Interviewer: The target is a DUF2267 domain-containing protein from Pseudonocardia sp.

Target sequence: MARTPQNREMEQAATTVADLLADAVQATISHGTPSAAREAVEELESVDARTAPEHRGGPAQLLGMLTLVRWLGLVREETPDRAERVEESLNRVAELLGPRYRSRARYVAGPLQSVETADDVEQGQAALQGEFLPALVWLVAGAVAEFGAGDVDWLRKLENGTTVADMFG

Starting minibinder: MSEEERNLEELLKIARMMKRGEKISLASAFVGYLIARKLLRSSSLSPEDKAEVRAFKRLLLAYAFGIPDEEEIERIIRFLKRKARR

Modelled complex:
């Protein structure tokens, strides 16, 4: 019963963001270009500019980040016997986009493995020159390419509609 | 300082930024979210403590939407100070 209008708004926004990012992941794989991720992130930035002008954060961008992190967690749960899953995903980023983008994706992959301090993430953000969110998309694309036969629908089936519930639960 | 206490200190840092009305970077939100998820799996936190950690996650989203509850920010800071201390 304790749902507020704000919770419904956040849940709907999360669904819209997930759909946008799934299309970006698929396009990254299908077209082999870094621009699909950048364009999706620019759209998230545009949404935030239109709907939350007194920003203390970017709500669409934050939802995008949480979605991508959730998806990497689902890949991990689905591949428990793949000790090198992160490195394998990064190698697929290199195959899709080139070794430069493997290096960029690596900076967001480290904190996901350790979850120790903000310093590791902030250091990676600085090195990426503000491409933190696109790098997460590239890493997810590598993971889907390696473990999902390059089909984002594989990932959406693992999600099975739970991403929004995980964010709030 | 234990790992759990260090994690709580990181969340406290973020909560203090919210109290001051500062912009929270995506990198800081990322770390805060991951730490909160880790704390929710802790065997040393009570169900009541975990409810406050879940409240931190919701507050982070509300803050990003520009609609934070000032009283909730203060409550979360008090919680984090209590648990991070020793």
């Amino acid at each position: 019963m304790a749902r507020t209008p704000q919770n419904r708004e956040m849940e709907q926004a999360a669904t819209t963001v997930a759909d946008l990012l799934a299309d970006a992941v698929q396009a990254t794989i299908s077209h082999g270009t870094p621009s699909a991720a950048r364009e999706a992130v620019e759209e998230l930035e545009s949404v935030d500019a239109r709907t939350a002008p007194e920003h203390r954060g970017g709500p669409a961008q934050l939802l995008g980040m949480l979605t991508l992190v959730r998806w990497l967690g689902l890949v991990r749960e689905e591949t428990p016997d793949r000790a090198e899953r992160v490195e394998e995903s990064l190698n697929r980023v290199a195959e899709l986009l080139g070794p430069r983008y493997r290096s960029r994706a690596r900076y967001v992959a480290g904190p996901l493995q350790s979850v120790e301090t903000a310093d590791d993430v902030e250091q990676g953000q600085a090195a990426l020159q503000g491409e933190f969110l696109p790098a997460l998309v590239w890493l997810v694309a590598g993971a889907v390419a390696e473990f999902g036969a390059g089909d984002v629908d594989w990932l959406r089936k693992l999600e099975n509609g739970t991403t929004v519930a995980d964010m709030f639960g | 300082m234990s790992e759990e206490e260090r994690n709580l200190e990181e969340l406290l840092k973020i909560a203090r930024m919210m109290k001051r009305g500062e912009k929270i970077s995506l990198a800081s939100a990322f770390v805060g979210y991951l730490i909160a998820r880790k704390l929710l799996r802790s065997s040393s936190l009570s169900p009541e403590d975990k409810a406050e950690v879940r409240a931190f996650k919701r507050l982070l989203l509300a803050y990003a939407f520009g609609i934070p509850d000032e009283e909730e920010i203060e409550r979360i800071i008090r919680f984090l100070k209590r648990k991070a201390r020793r």

Designer: Every structure and binding outcome here is predicted by computation, and none is measured.

Interviewer: The first variant changes the binder's Ala27 to Leu, Leu34 to Arg, Leu61 to Ile and Ala64 to Ser. What happens?

Designer: It is more likely to bind, by the model, and becomes the best design so far. In binder helix 2, Leu27 reaches target Gln125 and Phe132, while Arg34 gives up leucine's contacts with target Leu112 and Val115. In helix 3, Ile61 trades target Leu62 for Leu66 and Met167, and Ser64 adds target Gly57 alongside Pro59. The mutations come together, so this comparison credits none individually.

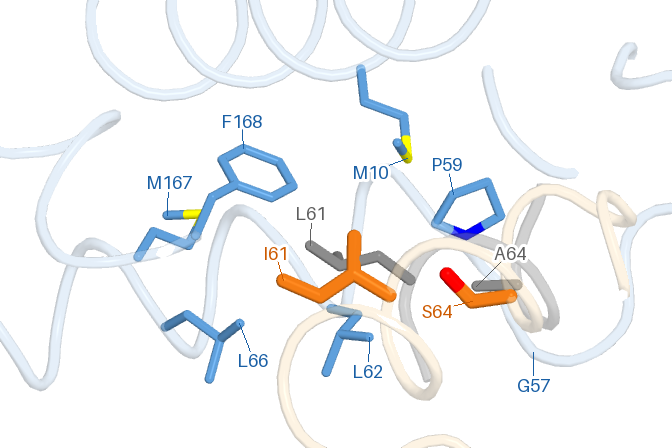
Leu61 to Ile and Ala64 to Ser, with old side chains gray, new ones orange, and target residues, including Gly57, Pro59, Leu66 and Phe168, blue. In every panel, a dashed line is a polar contact in that particular model; the text follows the consensus of the predictions, so the two can differ.

Interviewer: Keeping those, what about Ser64 to Asp?

Designer: The model finds it far less likely to bind and cannot place it reliably. Serine sits against target Gly57 and Pro59, where a larger, charged group may be hard to accommodate.

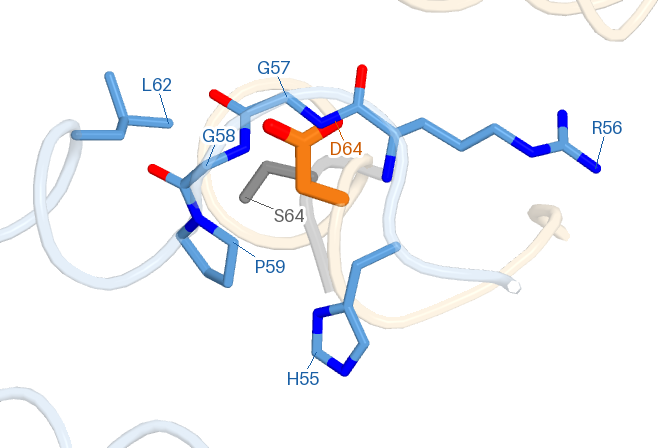
Ser64 to Asp, laid onto the earlier design's pose, near target Arg56, Gly57 and Pro59.

Interviewer: And Leu26 to Phe, Tyr33 to Leu, Lys38 to His and Tyr63 to Lys?

Designer: Predicted binding becomes much less likely, with no dependable pose. Previously, Leu26 meets target Gln61, Leu62 and Met65, Lys38 forms a salt bridge with target Glu116, and Tyr33 and Tyr63 hydrogen-bond to target Met167 and Arg56, respectively. Disturbing any of these could be responsible.

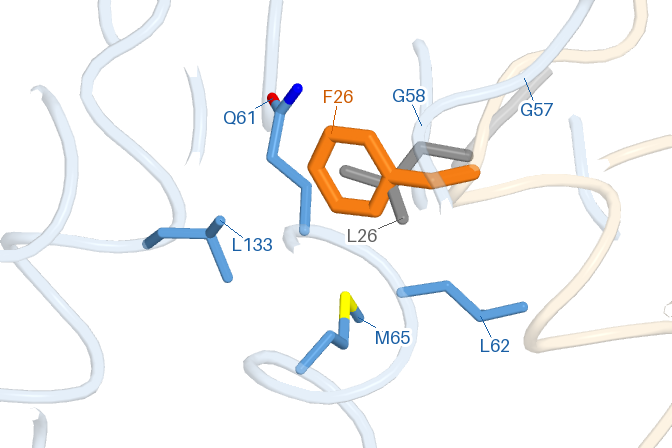
Leu26 to Phe among target Gln61, Leu62, Met65 and Leu133.

Interviewer: What does returning Ser64 to Ala do?

Designer: That leaves it far less likely to bind, by the model. Alanine keeps target Pro59 and adds Leu62 and a backbone hydrogen bond with Arg56, but loses Gly57. Binder Arg37 also loses its salt bridge to target Asp166. Serine's hydroxyl appears to matter beside this loop, though the contacts don't show how.

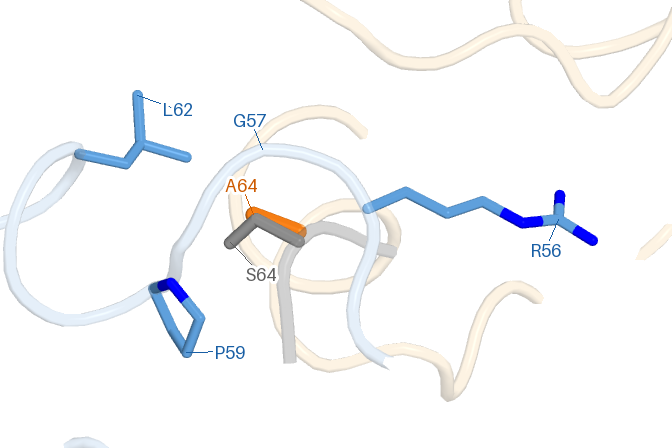
Ser64 to Ala beside target Arg56, Gly57, Pro59 and Leu62.

Interviewer: How about Ile24 to Asn with Val31 to Leu?

Designer: The pair is predicted to be much less likely to bind. Ile24, in a binder loop, makes a backbone hydrogen bond with target Arg56, whereas asparagine only grazes target Gly57. Leu31 adds target Val115 and Glu116 to its neighbours, so extra contact in one place guarantees nothing overall.

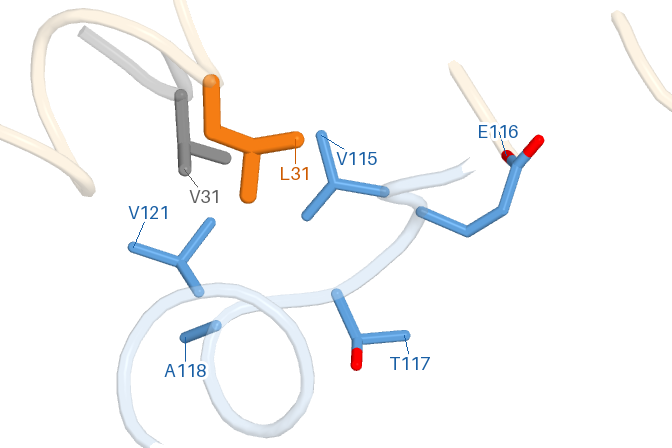
Val31 to Leu near target Val115, Glu116, Thr117 and Val121.

Interviewer: Suppose we change Arg54 to Gln and Ile61 to Leu?

Designer: Binding is far less likely in the model. Arg54 rests against target Gly169, while glutamine just brushes target Met167. Leu61 keeps target Phe168 but exchanges Leu66 and Met167 for Met10, Leu62 and Leu63. Both mutations may loosen the hold on the target's C-terminal end.

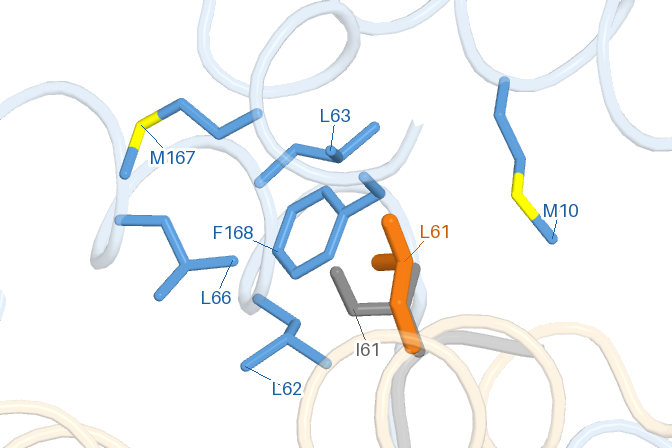
Ile61 to Leu among target Met10, Leu62, Leu66, Met167 and Phe168.

Interviewer: What comes of Ala29 to Leu and Val31 to Phe?

Designer: This variant is more likely to bind, by the model, and both mutations carry forward. On helix 2, Leu29 keeps target Leu62 and extends to Gly57, while Phe31 keeps target Thr117 and swaps Val121 for Ala118. Binder Lys57 also gains a hydrogen bond to the backbone of target Met167. The larger hydrophobic side chains may fill the interface better, but their contributions aren't separated.

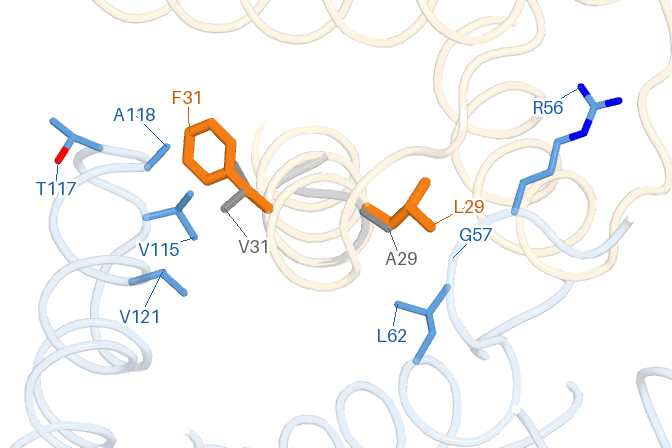
Val31 to Phe and Ala29 to Leu, with target Gly57, Leu62, Thr117 and Ala118.

Interviewer: From there, Tyr33 to Glu and Tyr63 to Trp?

Designer: The model makes that much less likely to bind. Glu33 still touches target Leu66 and gains a salt bridge to target Arg70, but Trp63 loses tyrosine's contact with target Arg56. The pose shifts, and binder Lys57 loses its hydrogen bond to target Asp166. The new charge pair apparently cannot compensate.

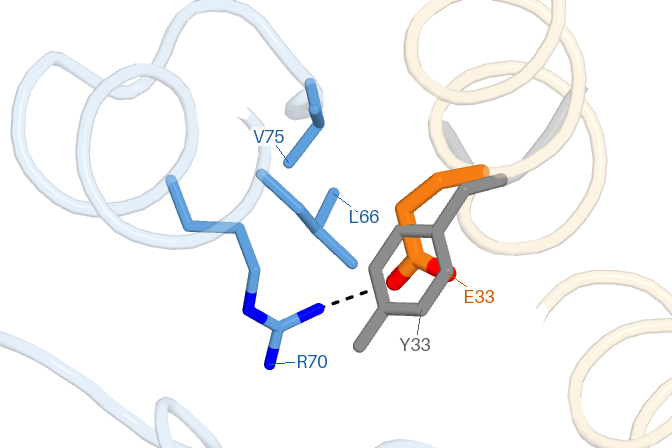
Tyr33 to Glu, with the old binder laid onto the new pose, near target Leu66, Arg70 and Val75.

Interviewer: And Glu10 to Phe?

Designer: It is predicted to be more likely to bind, so Phe10 joins the best design so far. The glutamate, on helix 1, has no consistent target partner, whereas phenylalanine lies against target Ala118 and Val121. Nearby, binder Arg6 gains a salt bridge to target Asp119, although binder Leu27 and Phe31 shed some contacts. Covering this small hydrophobic patch plausibly draws helix 1 into the interface.

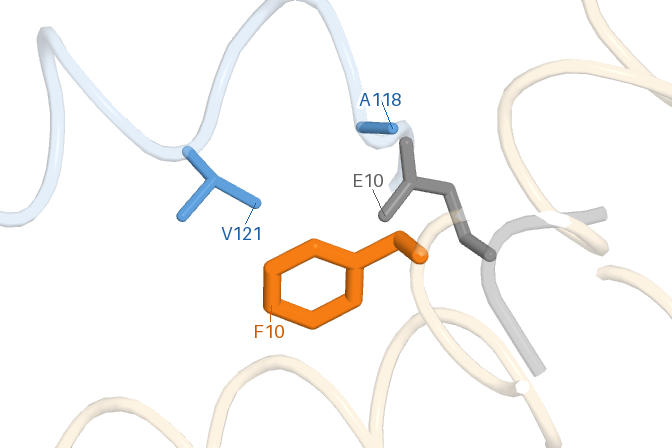
Glu10 to Phe beside target Ala118 and Val121.

Interviewer: What about Arg34 to Gln with Lys57 to Asn?

Designer: By the model, they make binding far less likely. In the best design so far, Arg34 now hydrogen-bonds to the target backbone at Leu112, Gln113 and Val115 and pairs with target Glu116. Lys57 bonds to the target backbone at Asp166, Met167 and Gly169. Gln34 merely skims target Val115, and Asn57 finds no lasting partner. Backbone carbonyl oxygens suit long, positive side chains, and the amides probably lack the reach and charge.

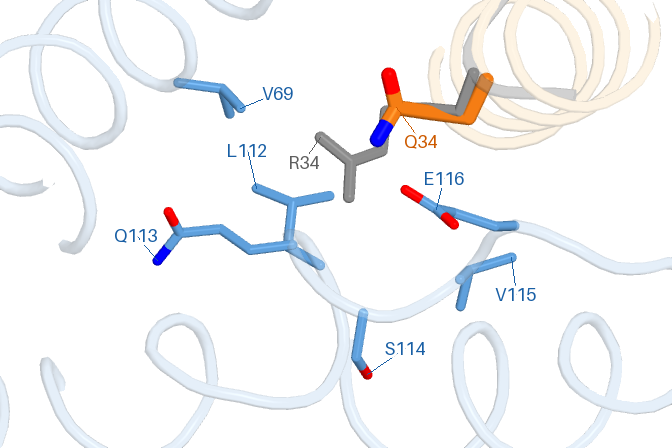
Arg34 to Gln near target Leu112, Gln113, Val115 and Glu116.

Interviewer: How does Leu29 to Phe fare?

Designer: It comes out much less likely to bind in the prediction. The ring keeps target Leu62 but trades Gly57 for Met65. The binder moves, and its Arg6 and Asn7 lose contacts with target Asp119 and Thr117. Phenylalanine may be too bulky to preserve the fit.

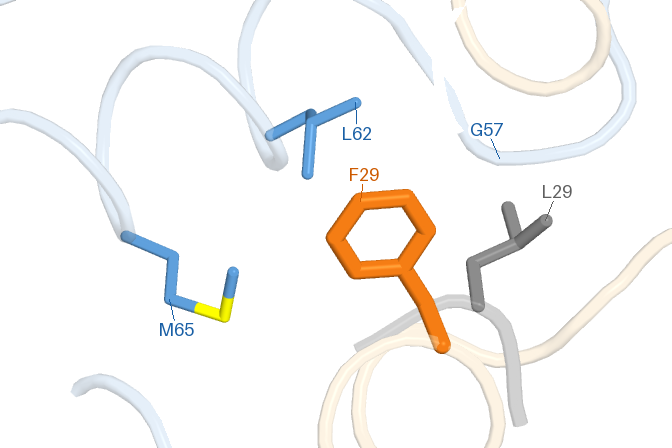
Leu29 to Phe among target Gly57, Leu62 and Met65.

Interviewer: And Ser64 to Lys?

Designer: Far less likely to bind, the model says. Lysine touches target Gly58 and Pro59 but loses Gly57 and the backbone hydrogen bond that Ser64 now makes with target Arg56. Binder Ile24 and Tyr63 lose contacts with that arginine too, suggesting that a long side chain unsettles the fit along this loop.

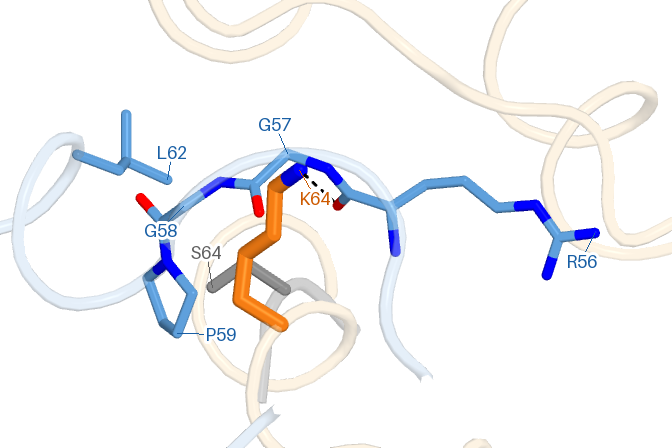
Ser64 to Lys beside target Arg56, Gly57, Gly58 and Pro59.

Interviewer: What happens with Lys57 to Phe?

Designer: The predicted chance of binding drops sharply. Phenylalanine meets target Leu66 and Phe168 but cannot replace lysine's hydrogen bonds to the target's C-terminal backbone. The pose changes, and binder Arg6 loses its salt bridge. This single mutation suggests that polar bonds matter more here than hydrophobic contact.

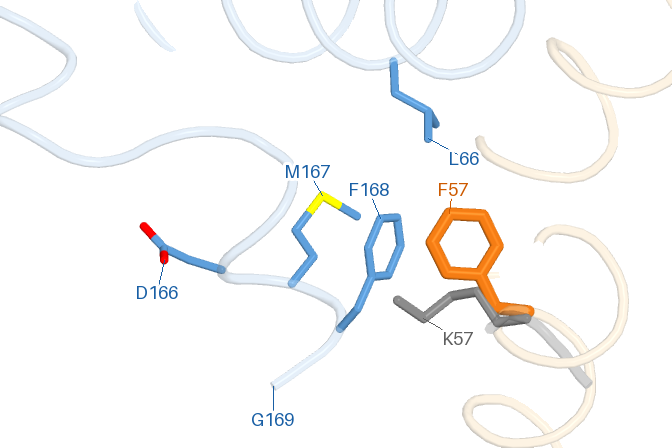
Lys57 to Phe near target Leu66, Asp166, Met167, Phe168 and Gly169.

Interviewer: Take Phe10 to Leu, Phe30 to Tyr, Ile35 to Phe and Phe65 to Ile together.

Designer: That variant is much less likely to bind, by the model, and its placement is uncertain. Beforehand, Phe10 and Ile35 cover the area around target Ala118, Phe30 nestles among target Met65, Leu66, Val69 and Leu112, and Phe65 meets target Met10, Ala13, Pro59 and Leu63. Altered shapes or a buried hydroxyl could spoil these fits, but no single cause can be identified.

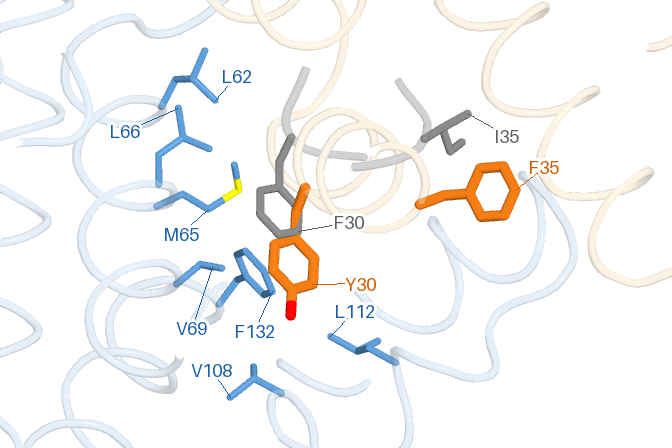
Phe30 to Tyr and Ile35 to Phe, with target Met65, Leu66, Val69 and Leu112.

Interviewer: What of Leu27 to Glu, Arg34 to Leu, Lys57 to Met and Ser64 to Ala?

Designer: Modelled binding is far less likely. Glu27 loses leucine's contacts with target Met65 and Leu128. Leu34 touches only target Pro111 and Met57 has no stable contact, so both sets of hydrogen bonds to the target backbone vanish. Ala64 leaves the target's Arg56 loop for Leu62. Any of these losses might contribute.

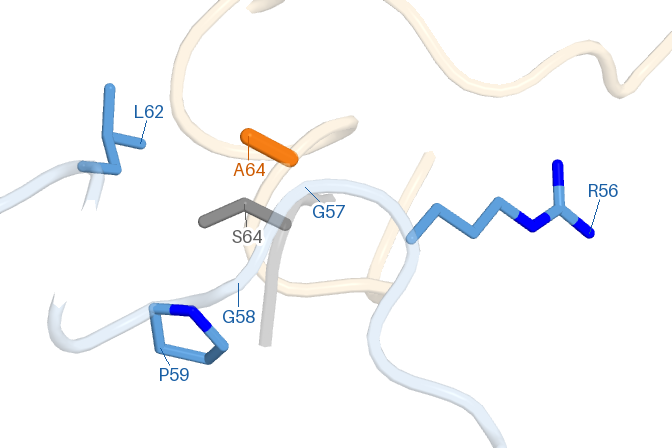
Ser64 to Ala with target Arg56, Gly57, Pro59 and Leu62.

Interviewer: And Ser64 to Tyr with Pro68 to Leu?

Designer: The model judges it much less likely to bind. Tyr64 spreads over target Gly57, Gly58, Pro59 and Leu62 and hydrogen-bonds to target His55, but binder positions 21, 24 and 64 lose their backbone bonds to target Arg56. Loop position 68 makes no regular target contact either way. Crowding at 64 is plausible, though it isn't isolated here.

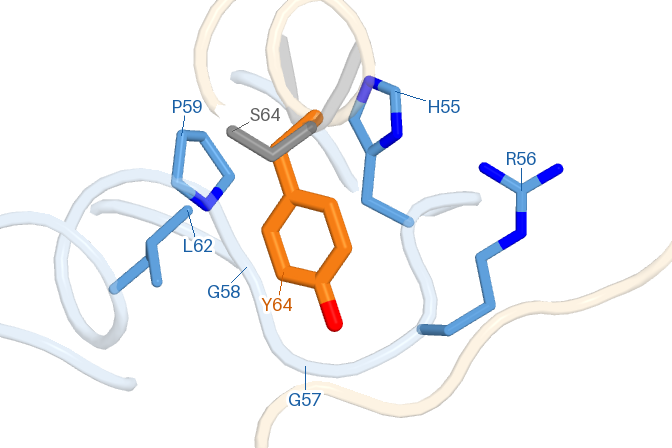
Ser64 to Tyr beside target His55, Arg56, Gly57 and Pro59.

Interviewer: How about Leu29 to Phe with Tyr33 to Phe?

Designer: This is also far less likely to bind, by the model. Phe29 again loses target Gly57. Phe33 keeps target Leu66 and adds Met65, but lacks tyrosine's hydrogen bond to the backbone of target Met167. Since Phe29 alone is already costly, the hydroxyl's importance remains unclear.

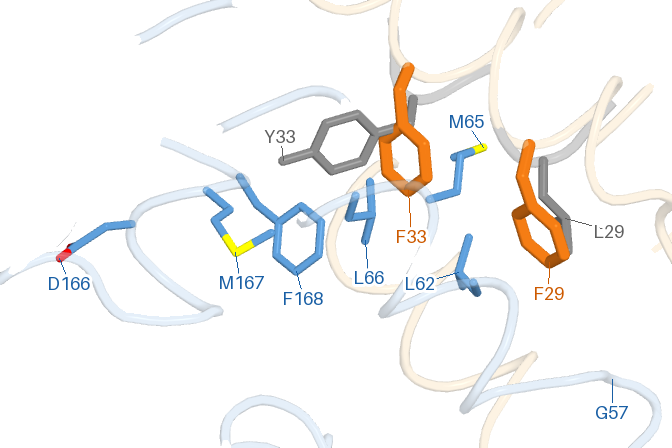
Tyr33 to Phe and Leu29 to Phe, with target Gly57, Leu62, Leu66 and Met167.

Interviewer: Which design is best overall?

Designer: The one combining Glu10 to Phe, Ala27 to Leu, Ala29 to Leu, Val31 to Phe, Leu34 to Arg, Leu61 to Ile and Ala64 to Ser. By the model, it is far more likely to bind than the starting design, and its interface is confidently predicted.

Its sequence: MSEEERNLEFLLKIARMMKRGEKISLLSLFFGYRIARKLLRSSSLSPEDKAEVRAFKRLLIAYSFGIPDEEEIERIIRFLKRKARR

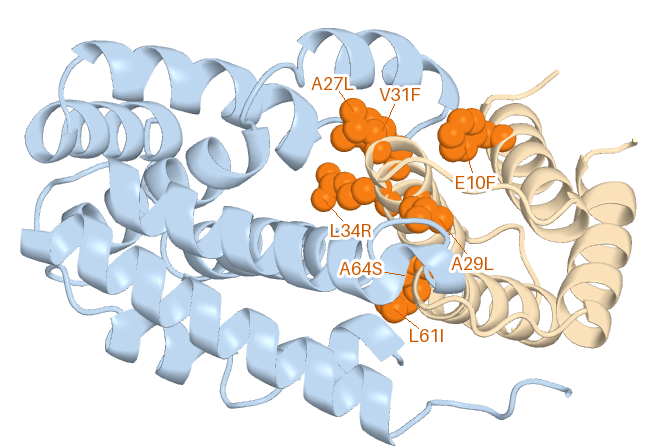
The whole final complex, with the target pale blue, the binder pale orange, and side chains that differ from the start as orange spheres.

Interviewer: So what does this target want from a binder?

Designer: The predictions favor a hydrophobic centre. Binder Leu26, Leu27, Leu29, Phe30 and Phe31 cover the surface around target Leu62, Met65, Leu66, Leu128 and Phe132. From helix 3, Ile61 meets target Phe168 and Phe65 meets target Met10, while Phe10 on helix 1 covers target Ala118 and Val121.

Around that centre, they favor long, positive side chains: Arg34 for target Glu116 and the nearby backbone, and Lys57 for the target's C-terminal backbone. The target's Arg56 loop suits a small, polar serine at binder position 64, alongside hydrogen bonds from binder Tyr63 and the backbone of Ile24.

They argue against Ala, Asp, Lys and probably Tyr at binder position 64, and against Phe at 29 or 57. Above all, they disfavor gaining hydrophobic contact at the cost of the hydrogen bonds at the interface's edges.